The starting design was a 94-residue helical minibinder set against dihydrofolate reductase from Rhodospirillaceae. All structures and binding outcomes here were computed, and none was measured.

Target: MVASVRLYVAVSLDGFIASPDGGVDWLAPFEDQNLGYASFFEEVGLLIMGRATYDQTASLGPWPYGDKPCRVISRRPLTGALPPGVRRWEDDIPSLITRARDHDDGDTWVVGGARTIALFLHHGCVDQIDMFVIPVWLGLGRPLFPDVPSRLSPSLARVRQHGGGVAQLTYRMRQPFDVRSDLD

Starting design: GGGDEDYYDVWDALDDAYDAAADGEGTREELIEEIERILEKMVNQMLKRFEAIKDQLSEEQQEEFLEMIEKAIANQIKNAENILEDYEAAKAEQ

Computed backbone of the complex, before any changes:
Amino acid sequence: MVASVRLYVAVSLDGFIASPDGGVDWLAPFEDQNLGYASFFEEVGLLIMGRATYDQTASLGPWPYGDKPCRVISRRPLTGALPPGVRRWEDDIPSLITRARDHDDGDTWVVGGARTIALFLHHGCVDQIDMFVIPVWLGLGRPLFPDVPSRLSPSLARVRQHGGGVAQLTYRMRQPFDVRSDLD
Amino acid sequence: GGGDEDYYDVWDALDDAYDAAADGEGTREELIEEIERILEKMVNQMLKRFEAIKDQLSEEQQEEFLEMIEKAIANQIKNAENILEDYEAAKAEQ
């Protein structure tokens, strides 16, 4: 079985995924929209994140991902009491890319941050992006895609309007019939 | 290519500084100096962006923007302290 590798991210109208302090307080007015998170999370069997994302998530309160397997990209040891299912990834990056697809327990969610997302994009290992455009102007923050491969050409699969002025854009990164290099 | 000159990821820069120092390629003093450079660059870029847009902001919005910058600085100082603690623990083990 090949798992689908997914991005699932809220982004401000001006392109940021977090305030400069790493916070997401600007999302609070939209919490009642749910945006399909519960259904999405049920589909996820493996989480992958960078060290900064892990540290921020662990510092904000109770671990929000239950006991789902989670692999953290870090050369520094994870210390303290680890949430269930969380382990540092101890092998090389090509092995992590393979692991992201080579399991049979749902999809893989590349949670963030931007360097981790770029890593998976550069390896051609993102299958679907769900982007929730939030009608908020942050002015300054952490951008969603600071370093992306120039040759990517995603296909728009769906546009959906949610409450509160939120737009969901679903892009698919790889299509079986649309890979031109395979036809040449 | 990487991001343009307007983008600077302090978390990534601090991780890179740790990695270089932990490999035994630098000293504790060089790591501290690199951390200070990274934090100074973050502050300068945030203030530069504030100056570029502040005429478009109300006084209340300007205060909120500066408070957000202060929170970002505090968070990165804490991150830098954690980086130094991890470095010292790694060197004591060697």

The binder's first helix presented an acidic face to the target's arginines. Asp12 and Asp16 formed salt bridges with Arg115, Asp15 with Arg76, and Asp19 and Asp23 with Arg75. In the preceding loop, Asp9 paired with the target's Arg142, while Asp86 in helix 3 also reached Arg76. The binder's Tyr7, Trp11 and Tyr18 added aromatic packing, and helices 2 and 3 covered the target's loop residues Pro20, Asp21 and Leu140.

Each step below edited the best design so far, called the parent.

## Step 1: R49L

R49L made the binder less sticky toward the target in the prediction. Arg49, in binder helix 2, had packed against the target's Leu140. Leucine might seem a natural partner there, but the variant had no reliable docked position. The arginine's reach or charge may have mattered more than added hydrophobicity. The parent stayed.

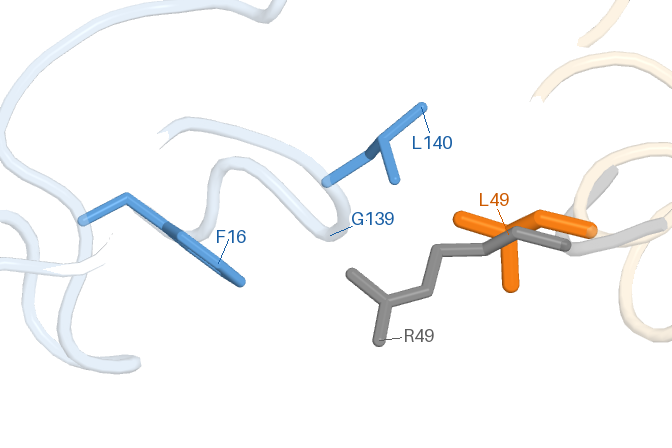
R49L near the target's Gly139 and Leu140, with the old side chain gray, the new one orange and target residues blue. Each close-up shows one of several predicted models, with close polar atoms joined by dashes; some don't hold up in repeat predictions, and the text doesn't count them.

## Step 2: Y7F/Y18K

Once Y7F/Y18K was made, the predicted interaction was severely undermined. The binder's Tyr7 had rested on the target's Pro143 and Pro146, and Tyr18 on Arg76. Phenylalanine removed a hydroxyl, while lysine replaced a ring with a positive charge near an arginine. The binder could not be placed dependably, and either edit could have been responsible. Neither was kept.

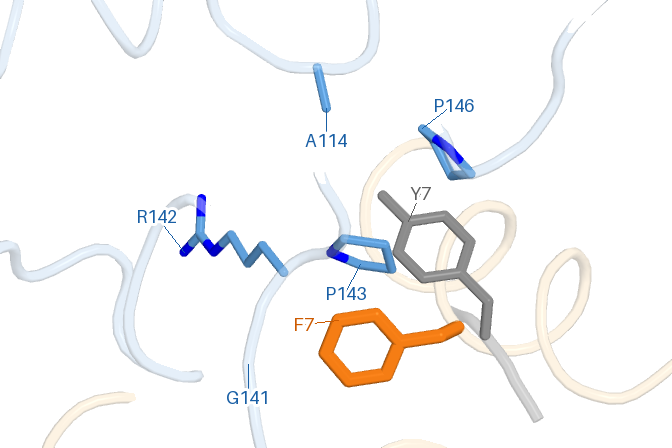
Y7F with the target's Arg142, Pro143 and Pro146.

## Step 3: W11F/N75A

According to the prediction, W11F/N75A bound better than the parent. In binder helix 1, Phe11 retained tryptophan's packing on the target's Gly22, Ala52 and Arg142 and added Asp21. In helix 3, Ala75 packed against that same aspartate, giving up asparagine's hydrogen bond to its backbone. Smaller side chains may have let this loop sit more comfortably, though neither edit was tested alone. Both entered the parent.

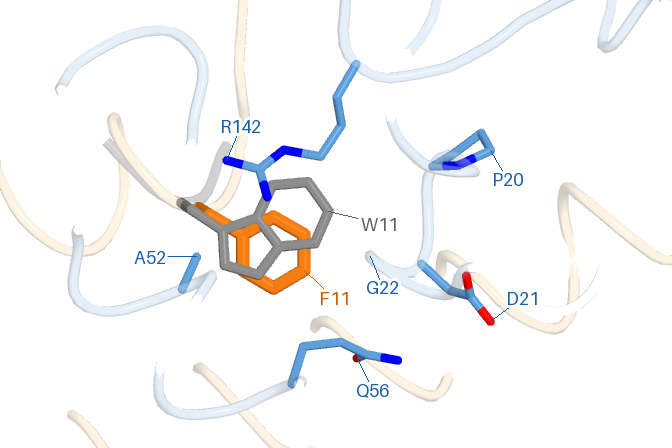
W11F among the target's Asp21, Gly22, Ala52 and Arg142.

## Step 4: M68L/N82Y

As a binder, M68L/N82Y was predicted to be inferior to the parent. Both edits lay in helix 3. Met68 had spanned the target's Pro20 and Leu140, whereas the shorter, branched leucine reached only Pro20. Asn82 had grazed the target's Arg76, and tyrosine found no consistent partner. The lost Leu140 contact was a plausible cause, but the effects could not be separated. Both were dropped.

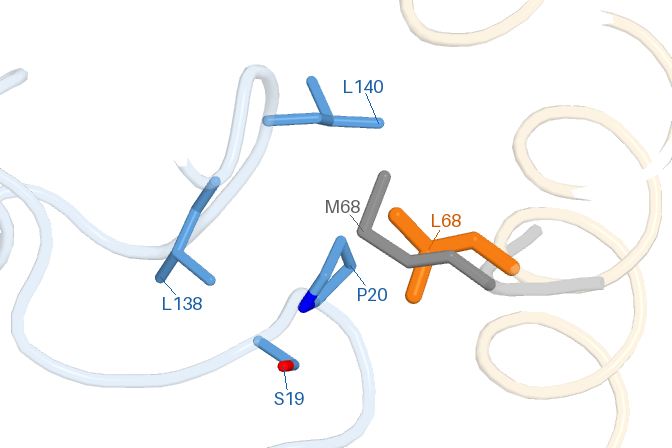
M68L with the target's Pro20 and Leu140.

## Step 5: Y7F/D86E

With Y7F/D86E, computed binding deteriorated sharply relative to the parent. Binder position 7 again lost its hydroxyl beside the target's prolines. Asp86, which had packed and formed a salt bridge with the target's Arg76, kept its charge but grew longer. No trustworthy complex emerged, and the pair was discarded. Two large losses now shared Y7F, making it suspect without isolating it.

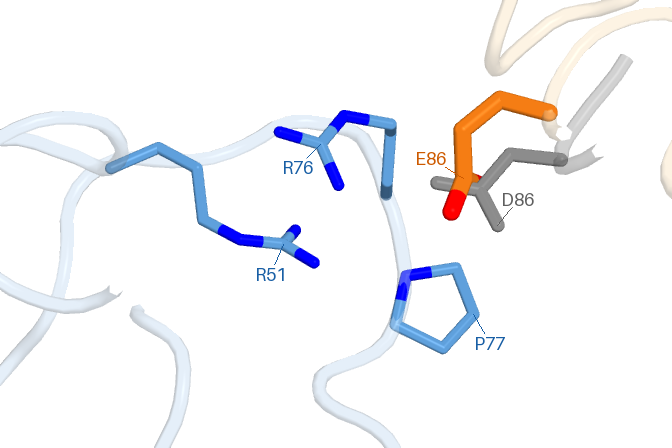
D86E near the target's Arg51, Arg76 and Pro77.

## Step 6: D12E

D12E left the modelled binder less sticky toward the target. Glu12 still packed on the target's Arg115 but lost aspartate's salt bridge, suggesting that the extra methylene misplaced the carboxylate. Elsewhere, the binder's Tyr7 gained a hydrogen bond to Arg142 and Asp19 a salt bridge to Arg75, while Tyr18 lost contact with Arg75. Those gains evidently did not compensate, and Asp12 stayed.

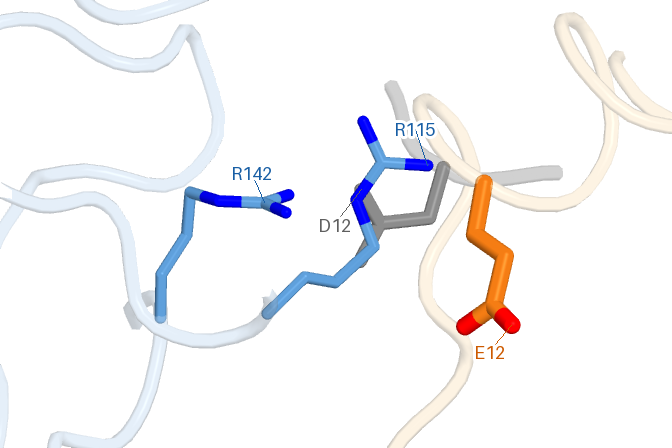
D12E with the target's Arg115 and Arg142.

## Step 7: F11R/D86S

After F11R/D86S, the modelled interaction was badly weakened. Arginine put a positive charge where the binder's Phe11 had packed against the target's Arg142 and the residues around Gly22. Serine removed the charge that had paired Asp86 with the target's Arg76. Either could have hurt on such a basic surface. With no dependable binding arrangement to inspect, the blame remained undivided, and neither edit was retained.

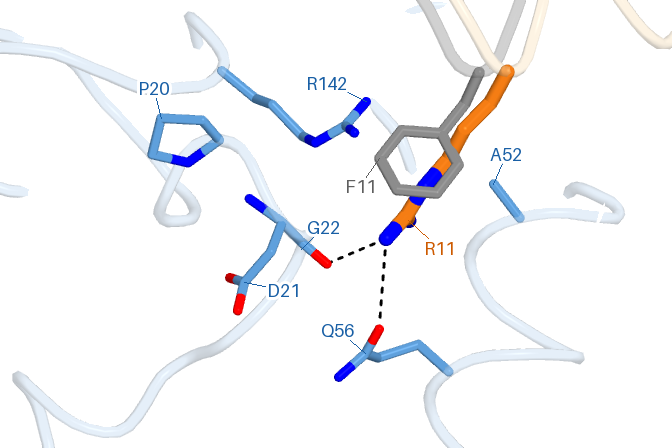
F11R among the target's Asp21, Gly22, Ala52 and Arg142.

## Step 8: D23Q/N82I

The prediction had D23Q/N82I binding far worse than the parent. Glutamine neutralized the binder's Asp23, a salt-bridge partner of the target's Arg75, and isoleucine replaced an asparagine that had only brushed Arg76. Losing the charge seemed the likelier problem, but the docking was uncertain and the other edit to position 82 had also accompanied a loss. The parent was unchanged.

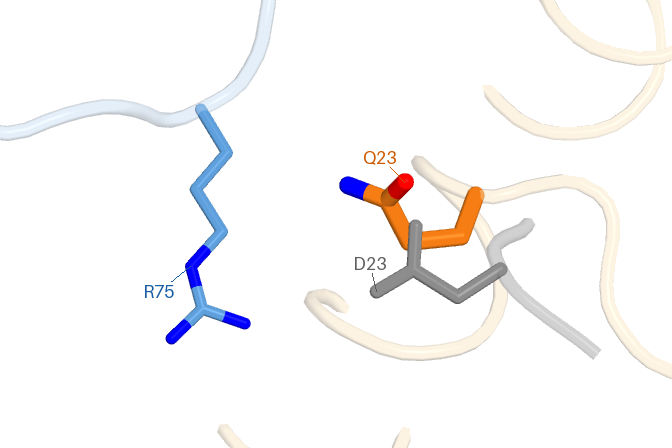
D23Q beside the target's Arg75.

## Step 9: D15W

For target binding, D15W was computed to be far inferior to the parent. Asp15, in binder helix 1, had formed a salt bridge with the target's Arg76. Tryptophan can stack on arginine, but here it gave no credible docked model. Removing the charge, adding bulk, or both probably disrupted the fit. The edit was dropped.

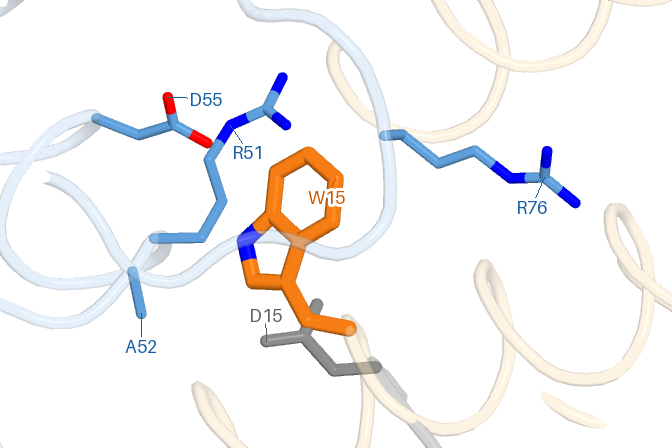
D15W near the target's Arg51, Ala52, Asp55 and Arg76.

## Step 10: D12W

Relative to the parent, predicted binding fell steeply with D12W. A large neutral ring replaced the binder aspartate that had packed and paired with the target's Arg115, and the binder's placement became unreliable. Together with the glutamate result, this suggested that position 12 needed both negative charge and short reach. Asp12 remained.

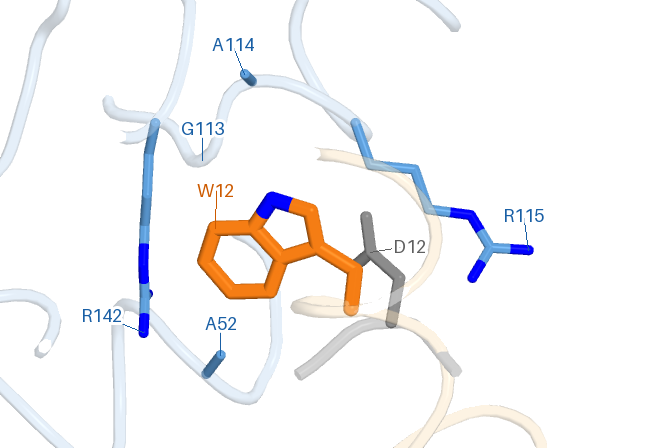
D12W with the target's Ala52, Arg115 and Arg142.

## Step 11: R49K

R49K rendered the binder stickier toward the target, as modelled. Lys49 only lightly touched the target's Gly139 and Leu140, where arginine had packed on Leu140. The binder's Tyr18 also lost contact with the target's Arg75, and Ala72 with Asp21, so the contacts did not explain the gain. Given the leucine result, a long, positively charged side chain seemed to suit this position. R49K was carried forward.

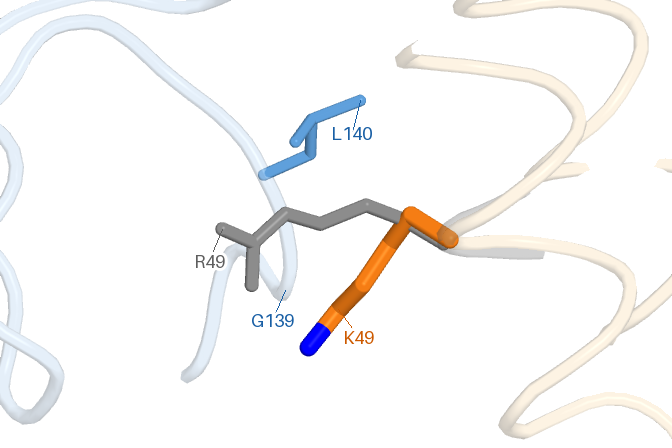
R49K beside the target's Gly139 and Leu140.

## Step 12: D15E

With D15E in place, the predicted interaction was strengthened. The binder's Glu15 kept the salt bridge to the target's Arg76 and added packing on Arg51. It also came close to the target's Asp55, a like charge, but the added contact apparently outweighed any repulsion. Unlike tryptophan, glutamate offered more reach while preserving the charge. D15E joined the parent.

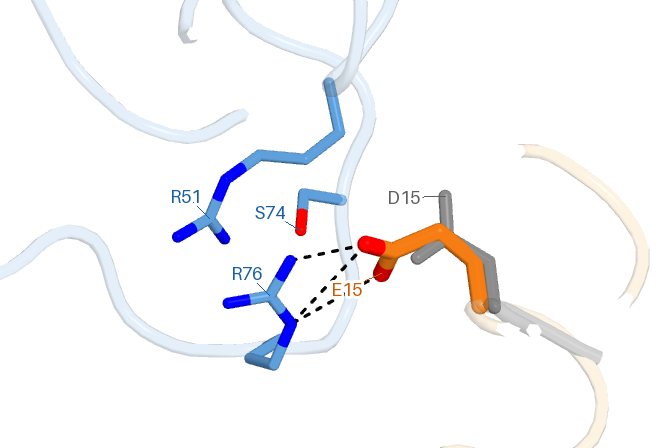
D15E with the target's Arg51, Ser74 and Arg76.

## Step 13: I53E/Q76H

By the prediction, I53E/Q76H bound about as well as the parent. Position 53, in binder helix 2, made no lasting target contact as either residue. In helix 3, Gln76 had just skimmed the target's Pro20, and histidine formed a hydrogen bond to that residue's backbone. The new bond brought no evident benefit in this pair, so the parent stayed.

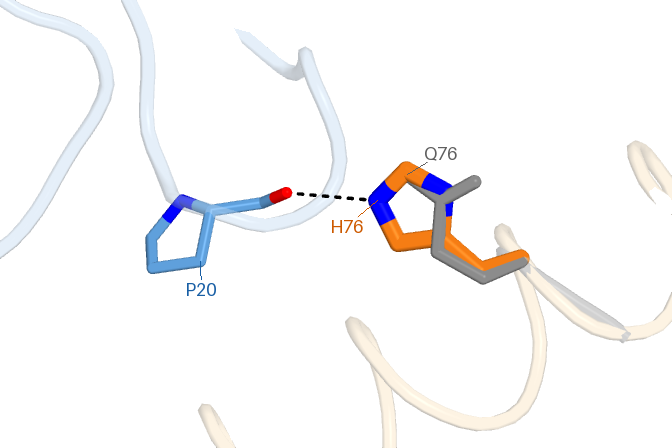
Q76H beside the target's Pro20.

## Step 14: F11Y

In terms of expected binding, F11Y was inferior to the parent. The binder's Tyr11 kept phenylalanine's packing partners and added a hydrogen bond to the backbone of the target's Asp21, while Ala72 regained contact with that residue. The contacts alone did not account for the loss. Perhaps stripping water from the hydroxyl cost more than its bond returned. Phe11 was kept.

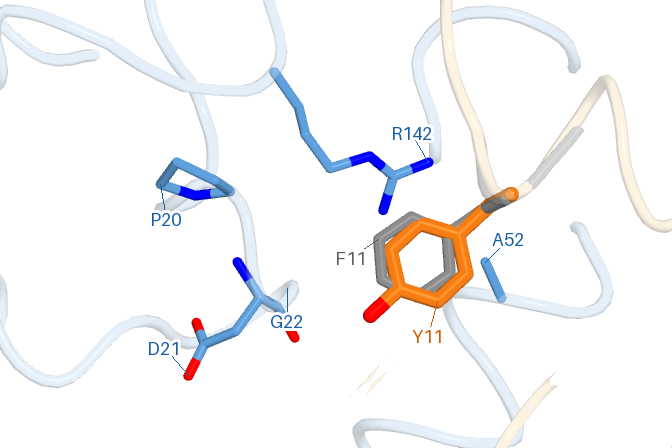
F11Y among the target's Asp21, Gly22, Ala52 and Arg142.

## Step 15: Y18E

Computed binding deteriorated greatly from the parent's with Y18E. An acid near the target's Arg76 might look attractive, but the binder's Tyr18 had offered that arginine a broad ring to pack against, and glutamate yielded no convincing complex. The lysine variant had also fared badly, albeit alongside Y7F, so the ring probably mattered more than either charge. Tyr18 stayed.

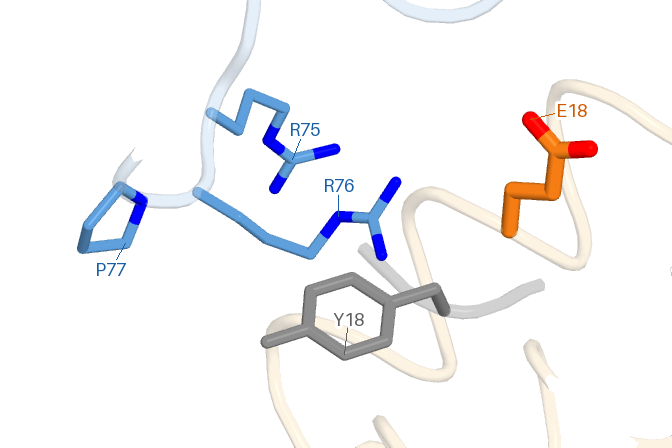
Y18E near the target's Arg75, Arg76 and Pro77.

## Step 16: Q76H

Q76H alone made the binder no more or less sticky in the prediction. The binder's His76 again replaced a glancing contact with a hydrogen bond to the backbone of the target's Pro20. That bond may simply have replaced one to water, for little net gain. The edit was not adopted.

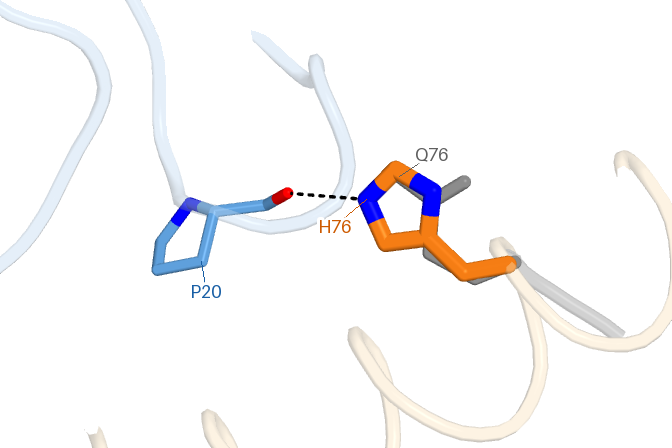
Q76H on its own, with the target's Pro20.

## Step 17: V43I/Q76H

Once V43I/Q76H was made, the predicted interaction stayed about the same as the parent's. Neither valine nor isoleucine at position 43, in binder helix 2, engaged the target consistently. His76 repeated its bond to the target's Pro20 backbone, and the binder's Ala72 picked up contact with Asp21. These additions made no clear difference, and the parent was retained.

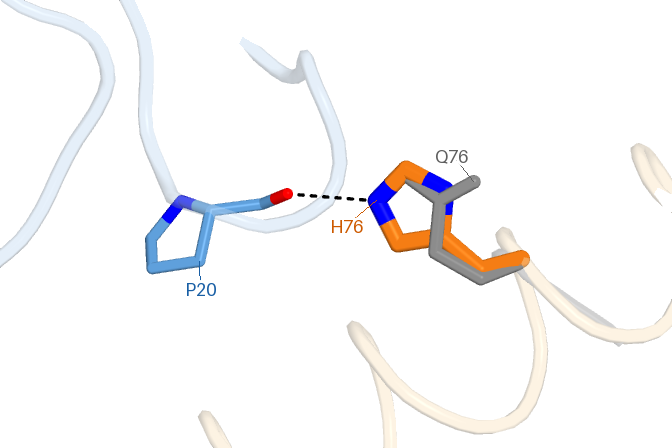
Q76H from the V43I/Q76H variant, with the target's Pro20.

## The final design and what the target wanted

The best design overall came from step 12 and carried W11F/D15E/R49K/N75A. It was predicted to bind far better than the start, with a confidently modelled interface.

Final design: GGGDEDYYDVFDALEDAYDAAADGEGTREELIEEIERILEKMVNQMLKKFEAIKDQLSEEQQEEFLEMIEKAIAAQIKNAENILEDYEAAKAEQ

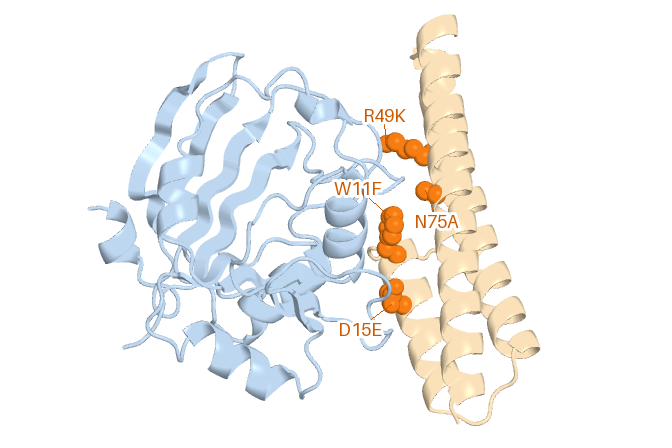
The whole final complex, with the target pale blue, the binder pale orange and side chains changed from the start as orange spheres.

The predictions favored an acidic binder face matched to the target's arginines: Asp9 to Arg142, Asp12 and Asp16 to Arg115, Glu15 and Asp86 to Arg76, and Asp23 to Arg75. Length had to suit each site, since glutamate beat aspartate at 15 and lost to it at 12. Support for Asp23 and Asp86 came only from contacts and paired edits, and Asp9 and Asp16 were never varied.

For packing, the predictions favored Phe11 against the target's Asp21, Gly22, Ala52 and Arg142, and Tyr18 against Arg76. The binder's Met46, Lys49, Phe65 and Met68 covered the target's Leu140, with lysine the best residue tried at 49. Tyr7 on the target's prolines, Met68 and the small Ala75 beside Asp21 were worth keeping, though none was tested alone.

The predictions argued against tryptophan at binder positions 12 or 15, an acid at 18, leucine at 49 and a hydroxyl on the ring at 11. Extra hydrogen bonds to the target's Pro20 and Asp21 backbone brought no predicted gain, so preserving salt bridges and well-fitted packing looked the better priority.